# Side-chain variants of a minibinder against HndA

The target is HndA, a subunit of an NADP-reducing hydrogenase from Bacillota. The sequence used here may represent a single domain.

Target sequence: MMDMQNKSDEIEEIFSYYSQQPDKGSQEMVVALLRELQDAHGFISLELKERVEQVTGVSPNYLKCLIRMYPTLKEENTVHEIIACTGERCGKKEGGAILNALKRELRIQKNGVSINGKFKLRTQNCLKKCGTAPNIIIDDVVYSGSELKDLKKLLEKFM

The site is formed by helices and adjoining loops. It is rich in acidic residues, interspersed with tyrosines, small hydrophobic patches and an arginine. The 87-residue binder faces it with helices 1 and 3.

Starting binder: DFLAIREEILALIRAFRATKSKKEKEALLRKGYKILKAVLRALKATPKGEKEIRANLRRLRNLAAVLAEEYKQSDPEAYKRIVREPQ

Modelled complex:
Amino acid sequence: MMDMQNKSDEIEEIFSYYSQQPDKGSQEMVVALLRELQDAHGFISLELKERVEQVTGVSPNYLKCLIRMYPTLKEENTVHEIIACTGERCGKKEGGAILNALKRELRIQKNGVSINGKFKLRTQNCLKKCGTAPNIIIDDVVYSGSELKDLKKLLEKFM
Amino acid sequence: DFLAIREEILALIRAFRATKSKKEKEALLRKGYKILKAVLRALKATPKGEKEIRANLRRLRNLAAVLAEEYKQSDPEAYKRIVREPQ
Repeated sequence: MMDMQNKSDEIEEIFSYYSQQPDKGSQEMVVALLRELQDAHGFISLELKERVEQVTGVSPNYLKCLIRMYPTLKEENTVHEIIACTGERCGKKEGGAILNALKRELRIQKNGVSINGKFKLRTQNCLKKCGTAPNIIIDDVVYSGSELKDLKKLLEKFM
Repeated sequence: DFLAIREEILALIRAFRATKSKKEKEALLRKGYKILKAVLRALKATPKGEKEIRANLRRLRNLAAVLAEEYKQSDPEAYKRIVREPQ
């Protein structure tokens, strides 16, 4: 499992490679780039799309069309990344219960993606917010305490 | 050689897009899927410390997947049959 710093470094390596390809604006190279970005990040966020446009020179409309043509590509509004704390301190204070509730509610598959395809669940040992445990991060926003009392209601905001 | 395999996958994609023959498209998918499986086996066998080799294998995997996905869109039932075949 990679931490957030390693994923950022991987994203930069991906863009560095594809920006140097002579056919970087071709359909197959743009889709390959998008797939590699999705593998590393979990989904094609708005920020990633904007950078793909800059690096490859393709228009926003063309990129939108490509993503729709390839159903395995998931945009920010269709795939949400959830990071649950699994640190020893958080686990002893309900972190494990929240992780299990997320797995049950979303029916997380072996690859970390929910059965409905809209969430990707990851774990991290320390979110550096143990003082407000239990904590989860959904799309870089921290949710803690009473916000986690009704996970079903919280998750419905992203469906 | 990673570059040679890359060029082979690109040639398969171009041939797939150029042909209207279902028989030829199926043959192209079989070749591309064989490459994809070989790349996946190589990724599984390559230690995580071999960062450059693994990066090249990931790039080949993702490029081969373009062909597979385009075929799946073109003929989903034939795609399902081909990927279920024993190798």

All structures and binding effects described here are inferred by computation, not observed in experiments. Each design is made from, and compared with, the best sequence so far, called the template.

## L10V

The L10V design ranks better than the starting binder. Leu10, in binder helix 1, rests against target Glu28, whereas the shorter valine only grazes it. Binder Arg6 now meets target Met29, and binder Leu63 meets target Glu28, suggesting that a smaller side chain lets its neighbours settle closer. L10V enters the template.

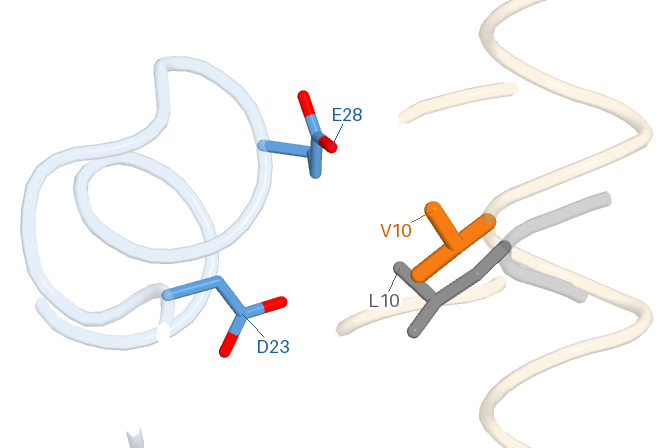
L10V beside target Asp23 and Glu28, with the old side chain in gray, the new one in orange and target residues in blue. Dashes in these pictures mark polar contacts in a single prediction; some don't hold up in repeat predictions, and the text doesn't count them.

## E70D

E70D is predicted to be tolerated, with no clear gain or loss. At this helix 3 position, glutamate and aspartate both lie against target Tyr70 and hydrogen-bond to it, so the shorter reach appears sufficient. The template is unchanged.

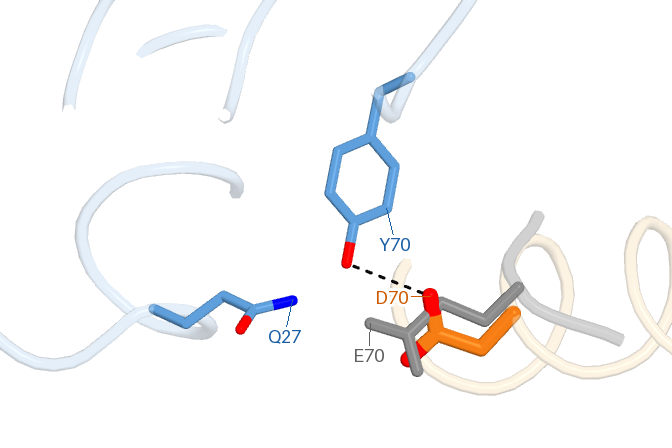
E70D with target Gln27 and Tyr70.

## R6K and E70N

Together, R6K and E70N score level with the template. Binder Lys6 preserves arginine's salt bridge to target Asp23 and its contact with Met29, and adds a hydrogen bond to Gln21. Binder Asn70 keeps the hydrogen bond to target Tyr70 but loses the packing. Retention of the main polar interactions may explain the tie. Neither mutation is kept.

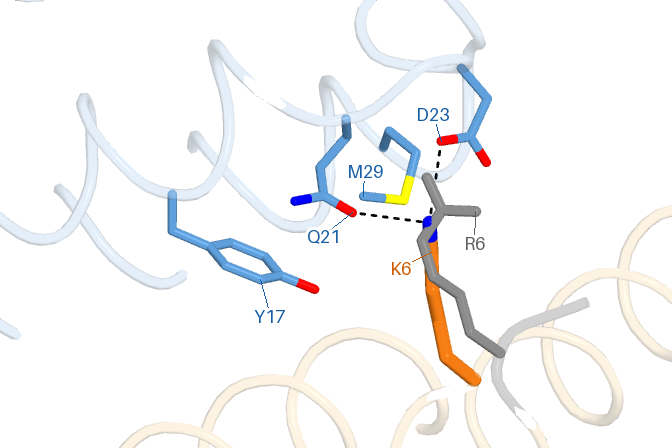
R6K with target Tyr17, Gln21, Asp23 and Met29.

## R17K and R61H

The predicted effect of R17K with R61H is negative. In helix 1, Lys17 still pairs with target Glu28 but gives up arginine's contact with Gln27. In helix 3, the salt bridge from Arg61 to target Asp39 disappears, as might be expected for a shorter, mostly neutral histidine. Either loss could contribute, and the pair is discarded.

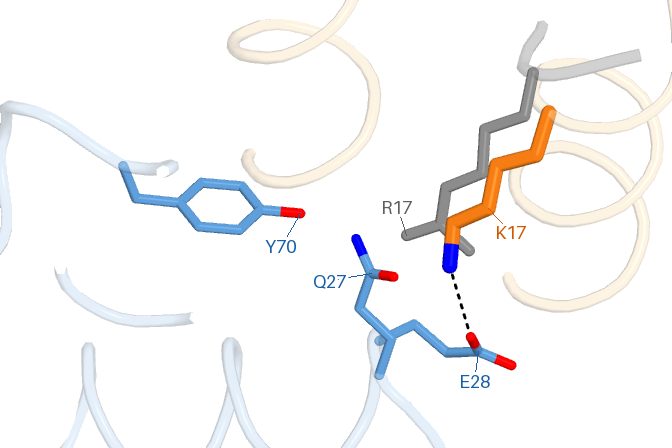
R17K with target Gln27, Glu28 and Tyr70.

## L29F

L29F is predicted to be advantageous. Neither leucine nor phenylalanine at this helix 2 position makes lasting contact with the target, so the interface does not explain the result. The larger ring may improve packing within the binder. L29F joins L10V in the template.

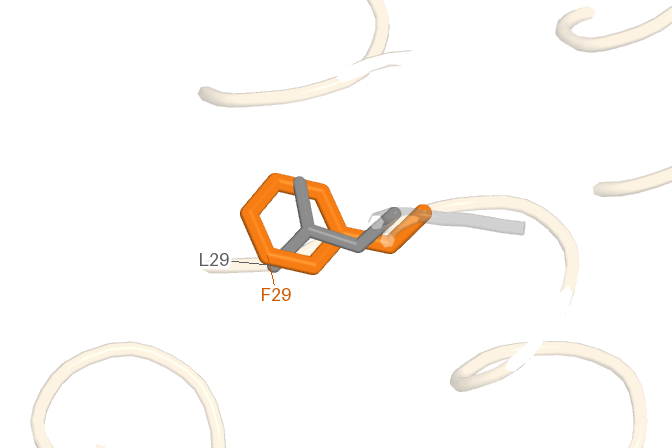
L29F, with no target residue near enough to be drawn.

## R58L

The R58L design scores below the template. Arg58 in helix 3 forms salt bridges to target Glu10 and Glu36 in the starting model, but only brushes Glu36 in the current one. Leucine finds no stable partner, although binder Arg59 gains a bridge to target Glu36. These contacts explain little; the cost may lie in removing positive charge near an acidic surface. Arg58 stays.

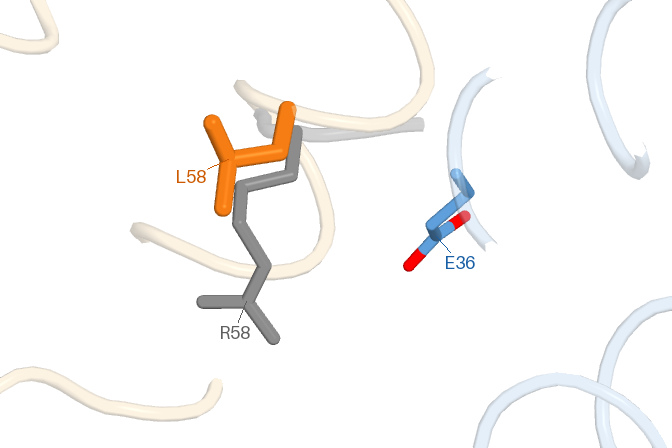
R58L with target Glu36.

## R6M

With R6M, the design is predicted to bind worse. Binder Arg6 pairs with target Asp23, hydrogen-bonds to Gln21 and leans on Met29. Uncharged methionine loses both polar interactions and merely skims target Tyr17 and Met29. Binder Arg14 takes up the bridge to Asp23, apparently without making good the loss. The template retains Arg6.

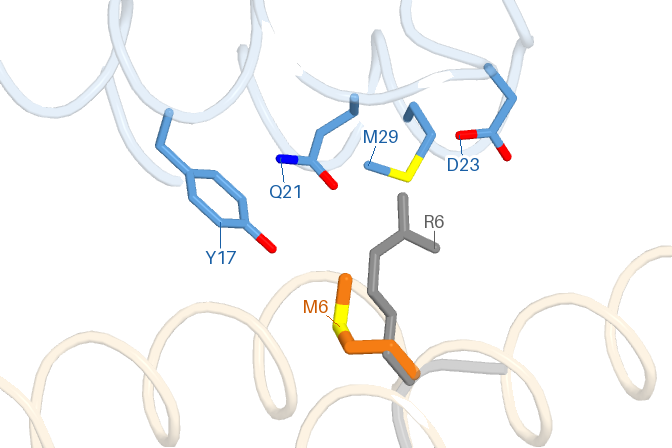
R6M with target Tyr17, Gln21, Asp23 and Met29.

## R61K and E70D

The combination of R61K and E70D scores above the template. Both helix 3 positions keep their partners: Lys61 bridges to target Asp39, and Asp70 maintains the packing and hydrogen bond with target Tyr70. Nearby, binder Arg58 gains salt bridges to target Glu13 and Glu36, which may account for the improvement. Because E70D alone is neutral in an earlier template, R61K is the likelier cause, though a joint effect is possible. Both are carried forward.

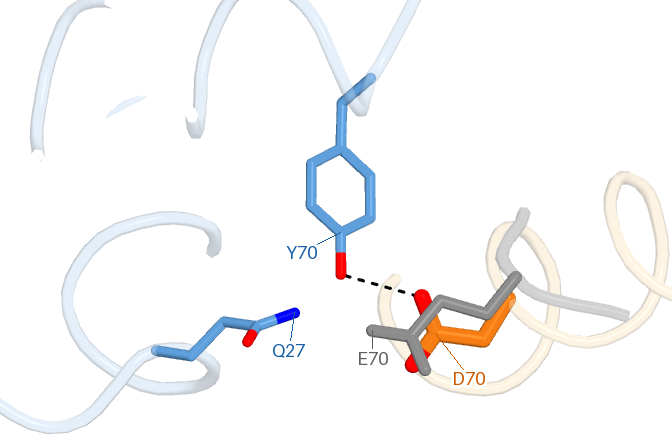
E70D with target Gln27 and Tyr70.

## A65E and Q73N

A65E with Q73N leaves the ranking essentially unchanged. In helix 3, Glu65 keeps alanine's contact with target Arg35 and adds a salt bridge, but binder Asn62 loses its hydrogen bond to the same arginine. One interaction may simply replace the other. Binder Asn73, like glutamine, hydrogen-bonds to the backbone of target Met69. Neither mutation is adopted.

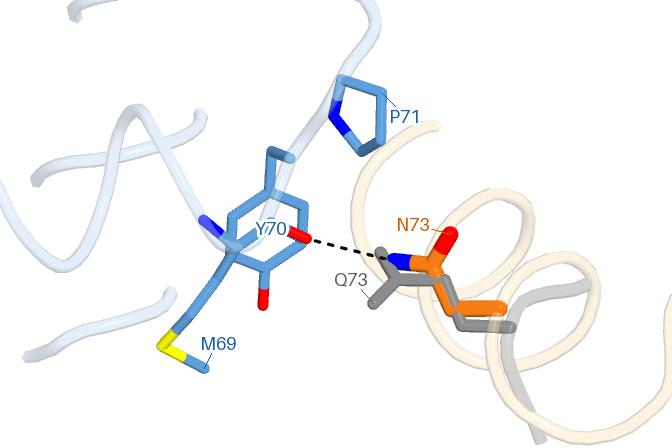
Q73N with target Met69, Tyr70 and Pro71.

## R59M

The predicted effect of R59M is neutral. Arg59 in helix 3 bridges to target Glu13 and lies against Tyr17. Methionine forfeits the bridge but nestles among target Tyr17, Tyr18 and Met29, while other binder contacts with Tyr17 and Met29 rearrange. Broader hydrophobic packing plausibly offsets the lost charge pair. The template keeps Arg59.

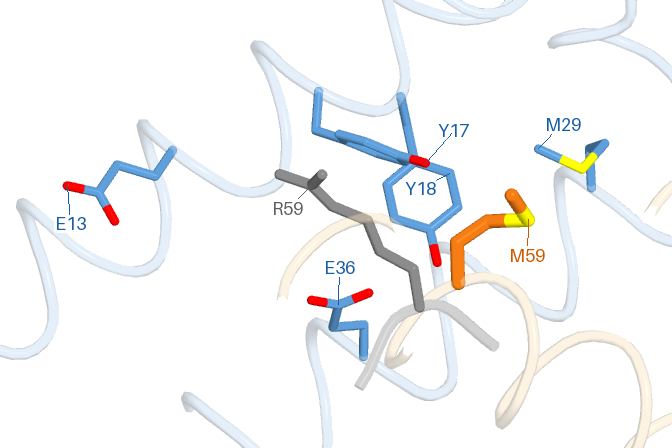
R59M with target Glu13, Tyr17, Tyr18, Met29 and Glu36.

## R59Y and N62K

The design carrying R59Y and N62K ranks far worse. In the template, binder Arg59 engages target Glu13 and Tyr17, while binder Asn62 sits against target Arg35 and Glu36, hydrogen-bonding to the former. The variant cannot be placed reliably on the target, so its contacts are unknown. A rigid ring at 59 might crowd the interface, or lysine at 62 might repel target Arg35. Both mutations are dropped.

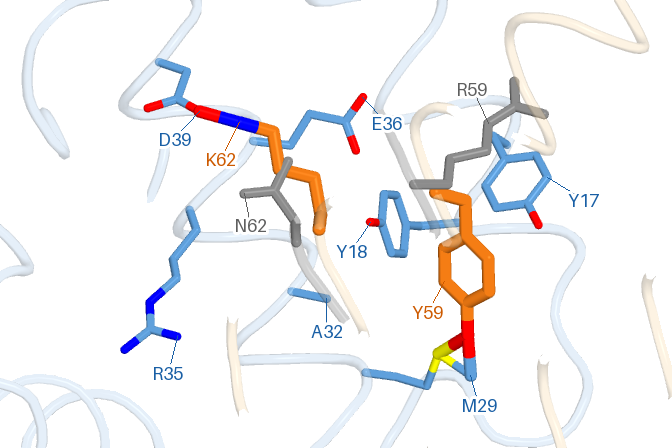
R59Y and N62K with target residues including Tyr17, Met29, Arg35 and Glu36.

## A27R and D70E

A27R and D70E together rank alongside the template. Position 27 in helix 2 has no persistent target partner as either alanine or arginine. Restored binder Glu70 engages target Tyr70 as aspartate does, although binder Val66 loses contact with that tyrosine. Again, either acid seems to serve. The template stands.

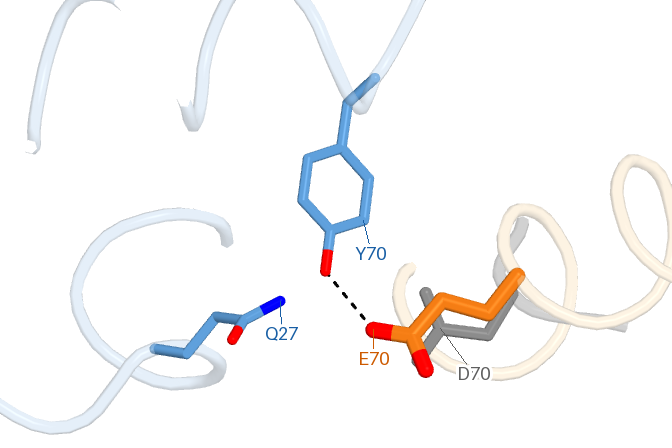
D70E with target Gln27 and Tyr70.

## R6Y and V66Y

Pairing R6Y with V66Y is predicted to be severely damaging. In the template, binder Arg6 contacts target Tyr17, Gln21, Asp23 and Met29, and Val66 in helix 3 fits among target Glu28, Val31 and Tyr70. No dependable model of the variant complex emerges. Tyrosine cannot supply the charge at 6 and may be too bulky at 66, but the two effects cannot be separated. Neither mutation is retained.

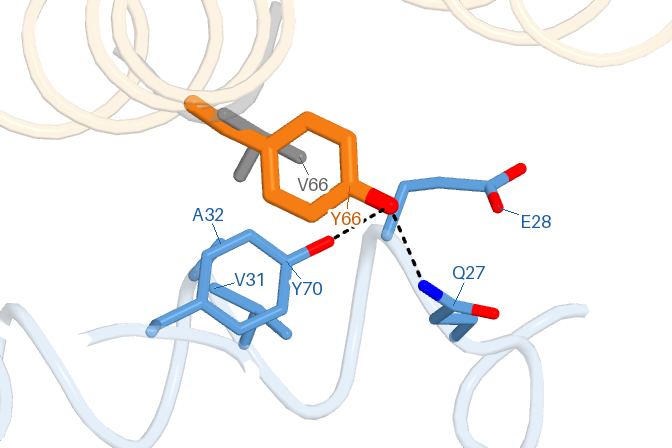
V66Y with target Gln27, Glu28, Val31, Ala32 and Tyr70.

## R17W

R17W scores about the same as the template. The salt bridge from this helix 1 position to target Glu28 gives way to tryptophan packing across Gln27 and Glu28, with a few contacts shifting elsewhere. The broad ring appears to compensate for the missing charge. Arg17 remains in the template.

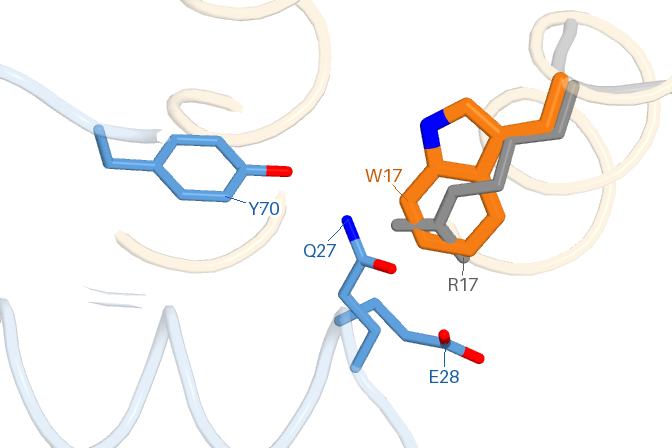
R17W with target Gln27, Glu28 and Tyr70.

## K61N

K61N has a negative predicted effect. Short, neutral asparagine loses lysine's salt bridge to target Asp39, and binder Arg58 also loses its bridge to target Glu13. Taken with the design containing R61H, this suggests that position 61 needs a long, positively charged side chain. Lys61 is retained.

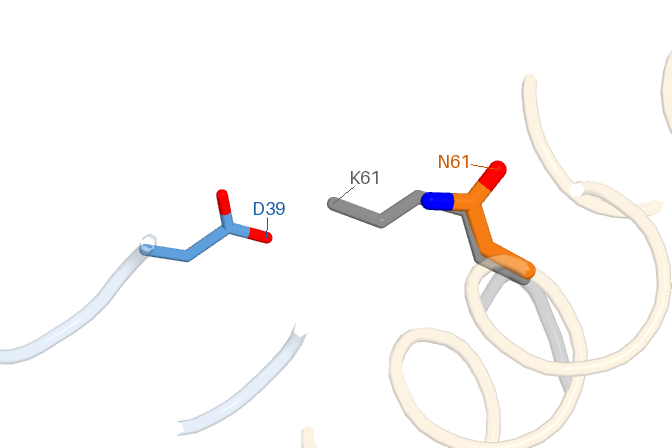
K61N with target Asp39.

## E69Y and Q73I

With E69Y and Q73I, the design ranks worse. Glu69 in helix 3 bridges to target Arg35 and hydrogen-bonds to Thr72; tyrosine preserves only its packing against target Tyr70 and Thr72. Binder Ile73 touches target Met69 and Tyr70 but cannot reproduce glutamine's hydrogen bond to the Met69 backbone. Packing seems a poor substitute for these polar interactions, though neither mutation is tested alone. The pair is set aside.

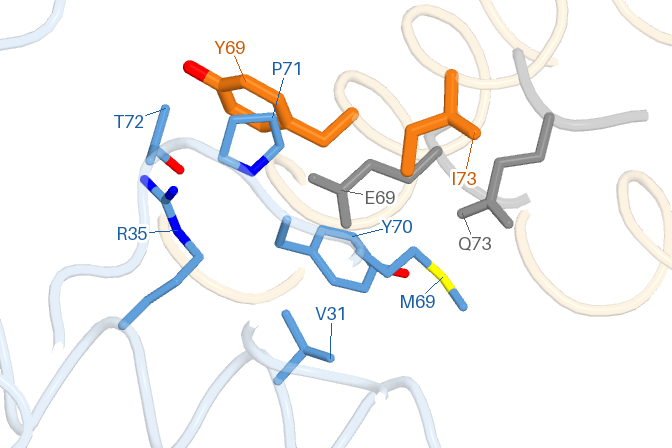
E69Y and Q73I with target residues including Arg35, Met69, Tyr70 and Thr72.

## The final design and what the target favors

The best design carries L10V, L29F, R61K and E70D. It ranks far better than the starting binder, and its interface is predicted with confidence.

Final binder: DFLAIREEIVALIRAFRATKSKKEKEALFRKGYKILKAVLRALKATPKGEKEIRANLRRLKNLAAVLAEDYKQSDPEAYKRIVREPQ

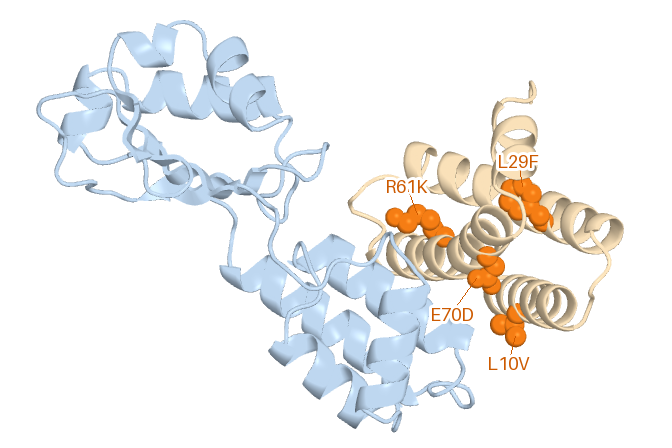
The final complex, with the target in pale blue, the binder in pale orange and side chains that differ from the start as orange spheres.

The predictions favor long, positive side chains at binder positions 6, 58 and 61, facing target Asp23, the Glu13 and Glu36 pair, and Asp39, respectively. Every design that removes one of these charges ranks lower. Charge appears dispensable at binder positions 17 and 59, where tryptophan and methionine, respectively, offer packing instead.

Along helix 3, the models favor keeping Asn62 and Glu69 beside target Arg35, compact Val66 against target Val31, and an amide at 73 for the target backbone, although this evidence comes from paired mutations. Binder position 70 accepts several hydrogen-bonding partners for target Tyr70. Valine is preferred to leucine at binder position 10, as is phenylalanine at 29, away from the interface.

The combinations most strongly disfavored are R59Y with N62K and R6Y with V66Y, both of which remove an arginine and add bulk where helix 3 meets the target.